Client: How does a binder grip a surface that mixes acidic and amide side chains with small nonpolar patches and exposed backbone? That is the problem on this helix-turn-helix domain-containing protein from Micrococcales.

The target sequence is: MTDSTITVTAKRWTHGWELHIGSEDVTQVGSLAHADQQIRDYLDTMDPDVDHSQWTINLVPDQGYEEISQARQARREAEAAEALAAQKIRHVVHTMRHSRGYSITDTAALLGISRARVSQLEKGTDDLVA

The starting 82-residue minibinder is: MEFKEFIKKELKELKESFEGNPGVVKGIKKFLDNIENLFKDREAAIKVLKEMLKSVEDEDEKRGLKEFVKYLFKPQGLLRNQ

Structure prediction before any mutation:
């Protein structure tokens, strides 16, 4: 694919934001709300033979970027882990209750969860409470 | 210095540097002749600049012209965004 992602670093200054497109290309906006269009105008002007309309512009601040990126990734990983754990627990409850014939009480004891929780997971109603 | 007068000065210097390139000179003349309108019409200004850059085949000359275009997109330039 010819689609591309370009990372642009926003540096705050007295009257707005410098937009650093790589190491040698800089432009500016007064508000980051206009950054996407300004960056596209710059790229289209500098490389007129390339259509940049489908490029993804990843706008990041020059300060705190690593911390923000790490926090976002940690949140995505936690969400994925929670979803996987929910899937696994639901599967185990179903196996214990229906394939192995364990009681709700024994299933709850084995999994370290309440009897009410076993009943919810067994019926699949947890997703419907949302 | 008046911002318009500064840009005119830069355009005249660029014209001297590219006297052998009719495409670039034509584009600079459009800016000089219509500077008030081009300050207000980003799309028209960008179109002229694209035509100028497409007219340059030599990589060193193109790089030089690109430095002027970069200047226009900086905080003091015609194509800054407020």
């Amino acid at each position: 694919m010819t689609d591309s992602t370009i990372t642009v670093t926003a540096k705050r200054w007295t009257h707005g934001w410098e937009l650093h497109i790589g190491s040698e290309d800089v432009t500016q906006v007064g508000s980051l709300a206009h950054a996407d269009q300004q960056i596209r105008d710059y790229l289209d002007t500098m490389d007129p033979d390339v259509d940049h309309s489908q490029w993804t512009i990843n706008l990041v601040p020059d300060q705190g970027y690593e911390e923000i990126s790490q926090a976002r990734q940690a949140r995505r990983e936690a969400e994925a882990a929670e979803a996987l754990a929910a899937q696994k627990i639901r599967h185990v409850v179903h196996t214990m209750r229906h394939s192995r014939g364990y009681s709700i009480t024994d299933t709850a004891a084995l999994l370290g969860i309440s009897r009410a929780r076993v009943s919810q997971l067994e019926k699949g109603t947890d997703d419907l409470v949302a | 210095m008046e911002f318009k007068e500064f840009i005119k000065k830069e355009l005249k210097e660029l014209k001297e540097s590219f006297e052998g390139n009719p495409g670039v000179v034509k584009g600079i003349k459009k800016f000089l002749d219509n500077i008030e309108n081009l300050f207000k019409d980003r799309e028209a200004a960008i179109k002229v600049l694209k035509e100028m850059l497409k007219s340059v085949e030599d990589e060193d000359e193109k790089r030089g012209l690109k430095e002027f275009v970069k200047y226009l997109f900086k905080p003091q330039g015609l194509l800054r965004n407020q």

Consultant: Burying polar groups costs them their water, so they need replacement partners. The binder sets its third and fourth helices against a target helix carrying Asp41, Thr45 and Met46, while its tail runs past target Gln28 and Gly30. All structures and outcomes here come from computation, not measurement.

Client: What does K54M do in the binder's third helix?

Consultant: It is predicted to be tolerated, ranking about level with the start, which remains the current lead. Lysine and methionine both rest against target Pro48, so that contact probably needs no charge.

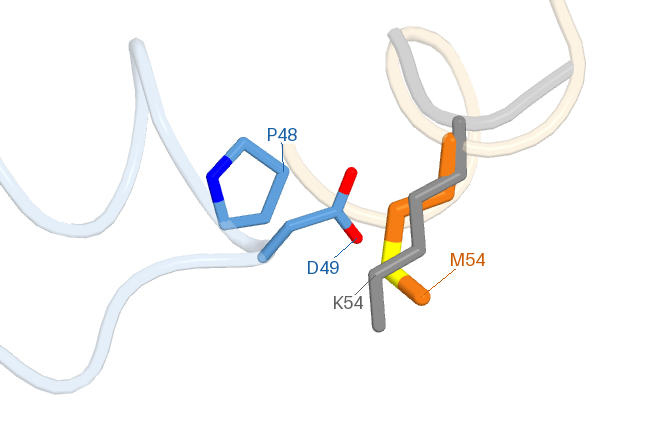
K54M beside target Pro48 and Asp49, with the old side chain gray, the new one orange and target residues blue. These views use one predicted model apiece and draw its polar contacts as dashes; only those that persist from model to model count as bonds in the text.

Client: And N81L, in the tail?

Consultant: The modelled interface improves, making this the current lead. Asparagine made backbone hydrogen bonds with target Gln28 and Gly30. Leucine keeps the Gly30 bond, bonds to target Gln38 through its backbone, and lies against target His34, Gln37 and Gln38. Nonpolar bulk may cover those side chains better. Binder Arg80 also gains hydrogen bonds to the target backbone.

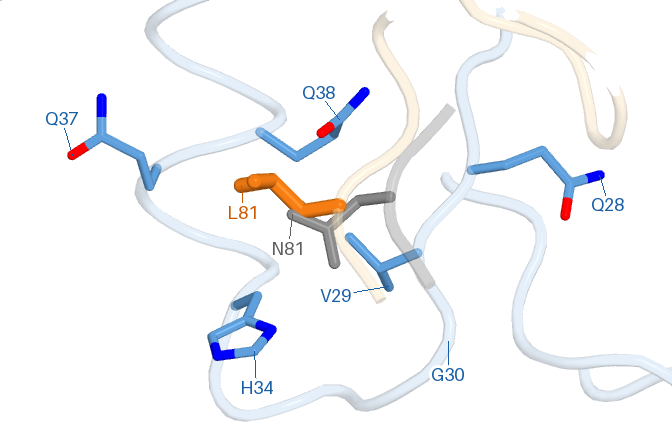
N81L with target Gln28, Gly30, His34, Gln37 and Gln38.

Client: What about R42Y in the third helix?

Consultant: It underperforms in silico and is dropped. Arginine formed a salt bridge with target Asp41 and a hydrogen bond to target Gln38. Tyrosine touches and hydrogen-bonds to Asp41 but cannot balance its charge, which may matter when no other binder residue does so.

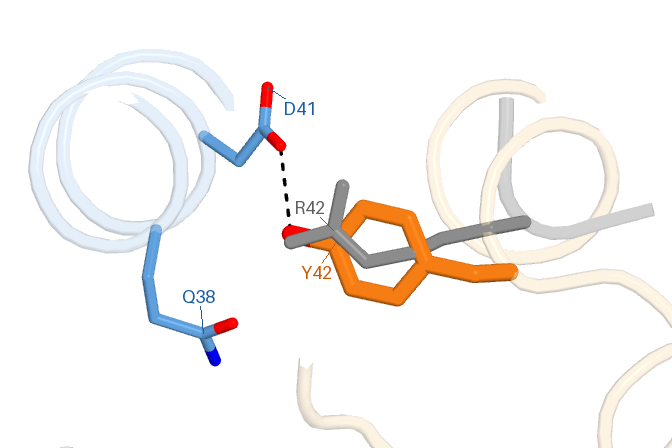
R42Y with target Gln38 and Asp41.

Client: Suppose F73E, R80Q and L81M come together?

Consultant: They are predicted to be severely damaging, so the current lead stands. No reliable pose emerges. Binder Phe73, in the fourth helix, lay against target Asp41, Tyr42 and Thr45, and glutamate there might repel Asp41. The two tail mutations could also contribute.

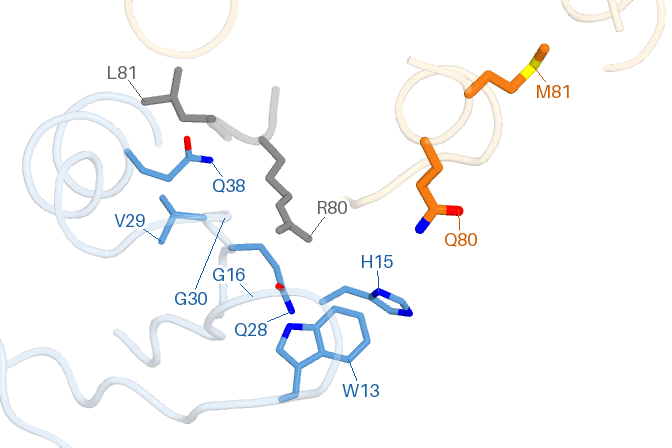
R80Q and L81M, laid onto the earlier pose, near target Trp13, His15, Gln28, Val29 and Gln38.

Client: How does R80Y fare?

Consultant: This variant outperforms the current lead in silico and replaces it. Arginine hydrogen-bonded to the backbone of target His15 and Val29. Tyrosine bonds to the backbone of target Val29 and Gly30 and covers Gln28 through Gly30. Its ring may fit this stretch more snugly while still offering a polar partner.

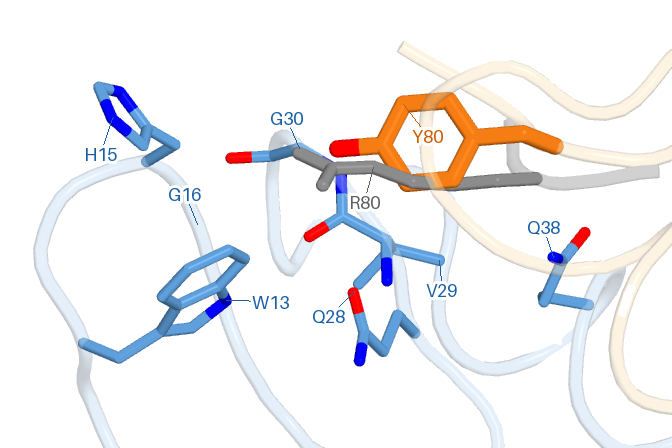
R80Y near target His15, Gln28, Val29 and Gly30.

Client: Then V69I, F73H, P75A and L81V?

Consultant: The modelled interface deteriorates sharply, and the set is discarded. With no dependable pose, I can only describe what is at stake: binder Val69 touched target Met46, Pro75 met target Trp13 and Gln28, and Phe73 and Leu81 covered the target helix. Smaller or more polar replacements may weaken that cover, but no single mutation can be blamed.

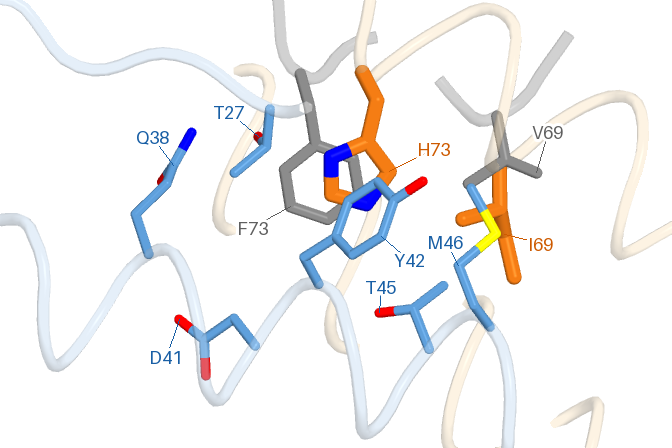
F73H and V69I, laid onto the earlier pose, near target Asp41, Tyr42, Thr45 and Met46.

Client: What does R42Y do now that binder Tyr80 is present?

Consultant: Again it is predicted to be damaging and is left out. Tyrosine contacts target Gln38 and Asp41 but gives up the salt bridge. The fourth helix gains contacts, while binder Ile46, Leu49 and Lys50 each lose one, suggesting that the third helix sits less securely.

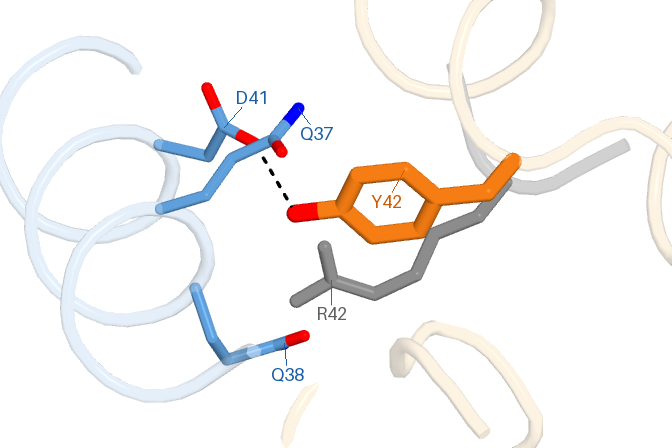
R42Y near target Gln37, Gln38 and Asp41, with the old binder laid onto the new pose.

Client: How about L49N, K54R, F73Y and L81Y?

Consultant: That variant underperforms badly in silico and is not kept. Its placement is uncertain. Asparagine replaces a leucine that touched target Thr45, and the tyrosines add hydroxyls at two nonpolar contacts. Those are plausible costs, though they cannot be separated from the change beside target Pro48.

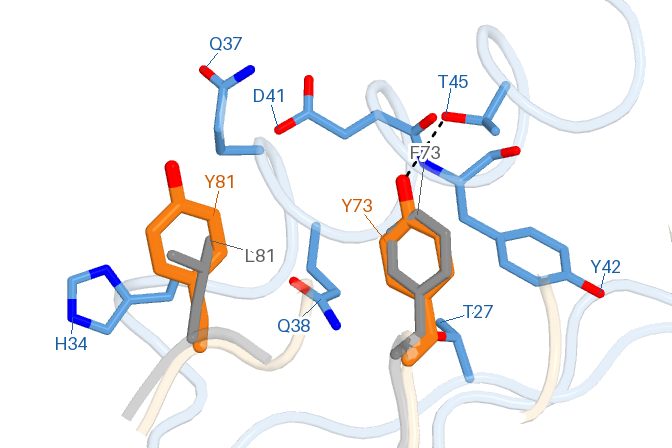
F73Y and L81Y near target His34, Gln37, Gln38, Asp41, Tyr42 and Thr45.

Client: What happens with L81D alone?

Consultant: It is predicted to be highly damaging, so leucine stays. The model finds no convincing way to dock this variant. A short, charged side chain would probably cover target His34, Gln37 and Gln38 poorly, and would be costly to strip of water.

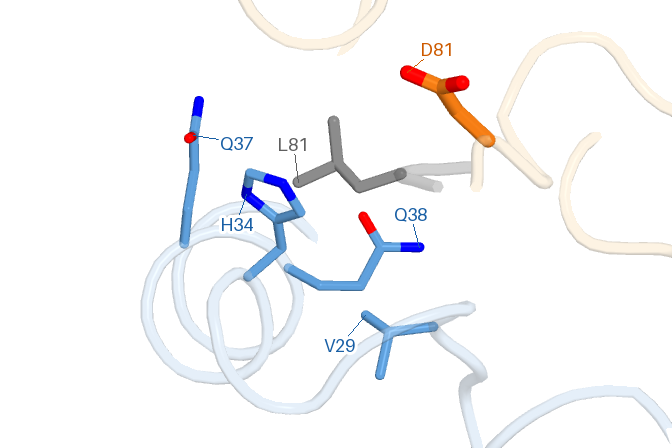
L81D, laid onto the earlier pose, near target Val29, His34, Gln37 and Gln38.

Client: And I46F, K70H and K74V?

Consultant: The modelled interface deteriorates greatly, and none is retained. Binder Ile46 touched target Asp41, while Lys74 only grazed target Gln28. Binder Lys70 stretched across target Tyr42 and Met46 to the backbone of Glu24, a reach histidine lacks. Without a trustworthy pose, that is only one possible cause.

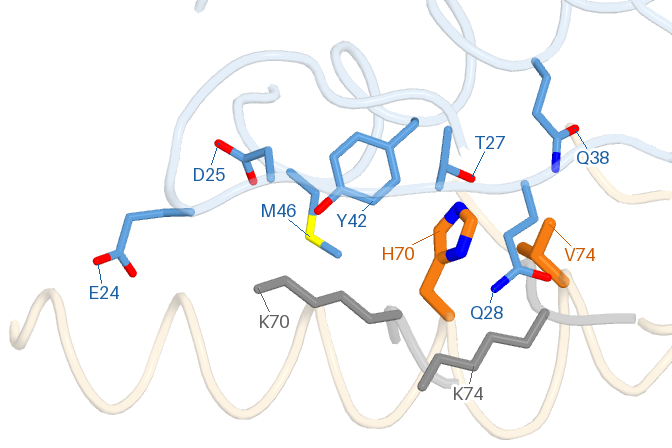
K70H and K74V, laid onto the earlier pose, near target Glu24, Asp25, Gln28, Tyr42 and Met46.

Client: What of K70A, F73Y, L79Y and L81S?

Consultant: Together they fall far short of the current lead in silico and are set aside. The binder has no well-defined position. Alanine and serine would remove much of the packing against target Tyr42, Met46 and His34, although the two tyrosines may share responsibility.

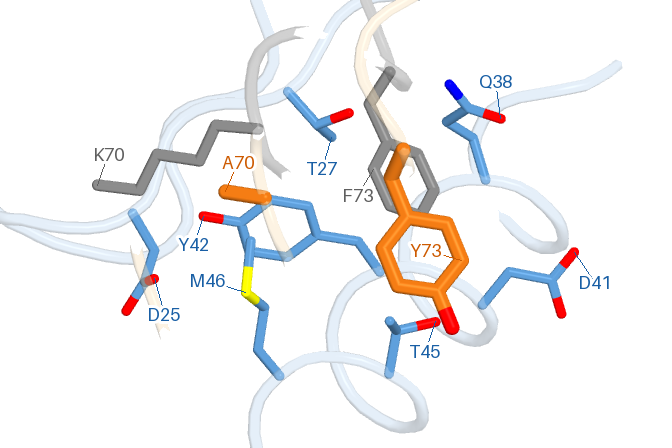
F73Y and K70A, laid onto the earlier pose, near target Asp25, Asp41, Tyr42, Thr45 and Met46.

Client: How does L81H compare with leucine?

Consultant: It is predicted to be strongly damaging, and leucine is kept. Histidine preserves the backbone bond to target Gly30 and still touches target His34, Gln37 and Gln38, so the contacts don't explain the loss. Perhaps a flat, polar ring suits this spot less well than a branched hydrocarbon.

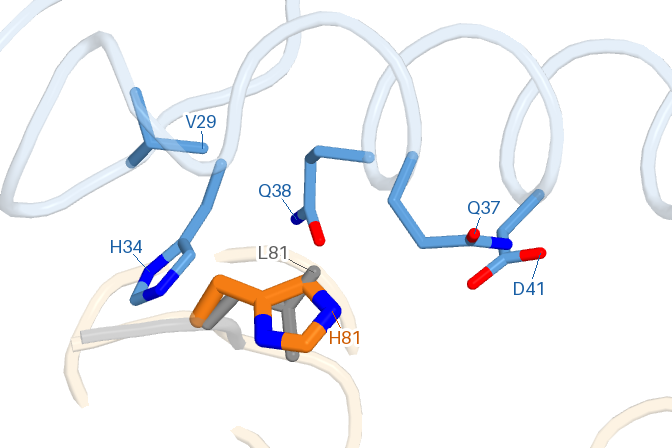
L81H with target Val29, His34, Gln37, Gln38 and Asp41.

Client: And L79R, nearby in the tail?

Consultant: The modelled interface deteriorates drastically, so it is rejected. Leucine's only contact was a hydrogen bond from its backbone to target Gln38, which arginine could in principle keep. Yet no credible pose results. Leucine might help shape the tail, but that is conjecture.

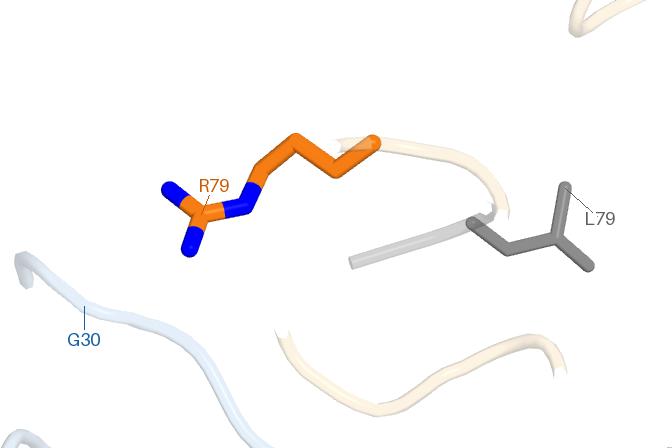
L79R, laid onto the earlier pose, near target Gly30.

Client: What do L53M, K54R and V69I give?

Consultant: The trio is predicted to be advantageous and becomes the current lead. Binder Leu53 touched target Thr45 and Met46, whereas methionine meets target Pro48. Arginine keeps lysine's contact with Pro48 and adds a hydrogen bond to its backbone. Isoleucine extends valine's Met46 contact to Thr45. The end of the target helix may be better enclosed, though the credit cannot be divided.

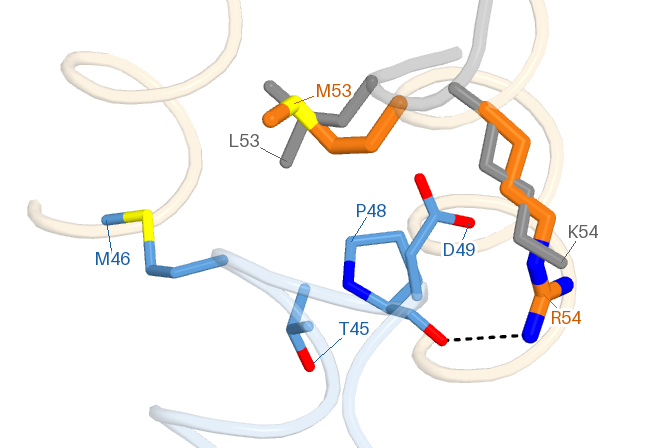
L53M and K54R with target Thr45, Met46, Pro48 and Asp49.

Client: What about R42Y, K50R, Q76G and Y80T together?

Consultant: The modelled interface improves, and all four enter the current lead. Binder Tyr42 again trades the salt bridge with target Asp41 for a hydrogen bond. However, where binder Lys50 simply touched target Asp44 and Pro48, Arg50 forms a salt bridge with Asp41 and hydrogen-bonds to its backbone and to target Thr45. That may offset the loss seen with R42Y alone.

In the tail, Gln76 had no lasting contact, while flexible glycine makes a backbone hydrogen bond with target Gln28. Threonine touches only Gln28, surrendering Tyr80's hydrogen bonds. The gain belongs to the combination.

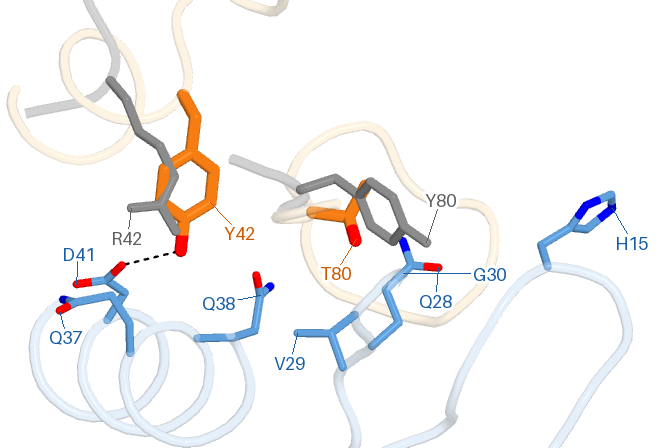
Y80T and R42Y near target Gln28, Val29, Gly30, Gln38 and Asp41.

Client: And I46L, V48L and D60E?

Consultant: They underperform in silico and are not adopted. Leucine touches target Asp41 as isoleucine did, and binder positions 48 and 60 make no steady contact before or after. The effect may be indirect: binder Lys70 loses its salt bridge with target Asp25, and binder Lys74 and Gly77 lose backbone bonds to target Gln28.

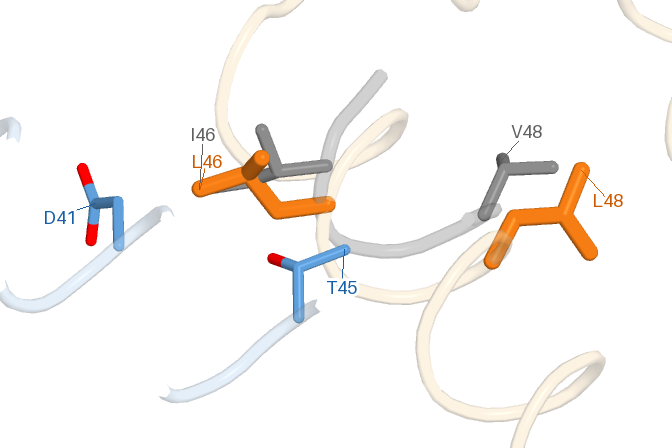
I46L and V48L near target Asp41 and Thr45.

Client: Which design comes out best overall?

Consultant: The one carrying R42Y, K50R, L53M, K54R, V69I, Q76G, Y80T and N81L. It far outperforms the start in silico, with a confidently predicted interface.

Its sequence is: MEFKEFIKKELKELKESFEGNPGVVKGIKKFLDNIENLFKDYEAAIKVLREMMRSVEDEDEKRGLKEFIKYLFKPGGLLTLQ

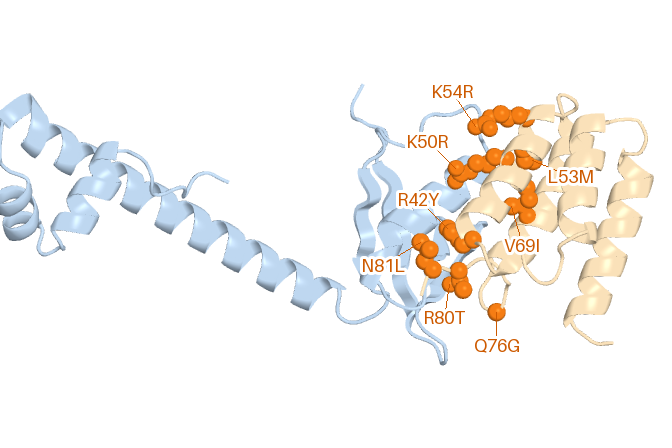
The final complex, with the target pale blue, the binder pale orange and side chains that differ from the start as orange spheres.

Client: So what does this target want from a binder?

Consultant: The predictions favor a positive partner for target Asp41, from arginine at binder position 42 or 50. They favor nonpolar cover over target Tyr42, Thr45, Met46 and Pro48, supplied by binder Leu49, Met53, Ile69 and Phe73, with Lys70 reaching toward target Asp25. In the tail, they favor Pro75 against target Trp13, backbone hydrogen bonds to target Gln28 and Gly30, and Leu81 against target His34, Gln37 and Gln38.

They argue against aspartate or histidine at binder position 81, arginine at 79, and removing the salt bridge to target Asp41 without a replacement. Keeping binder Phe73 and Lys70 also looks prudent, though every variant that replaced either carried other mutations too.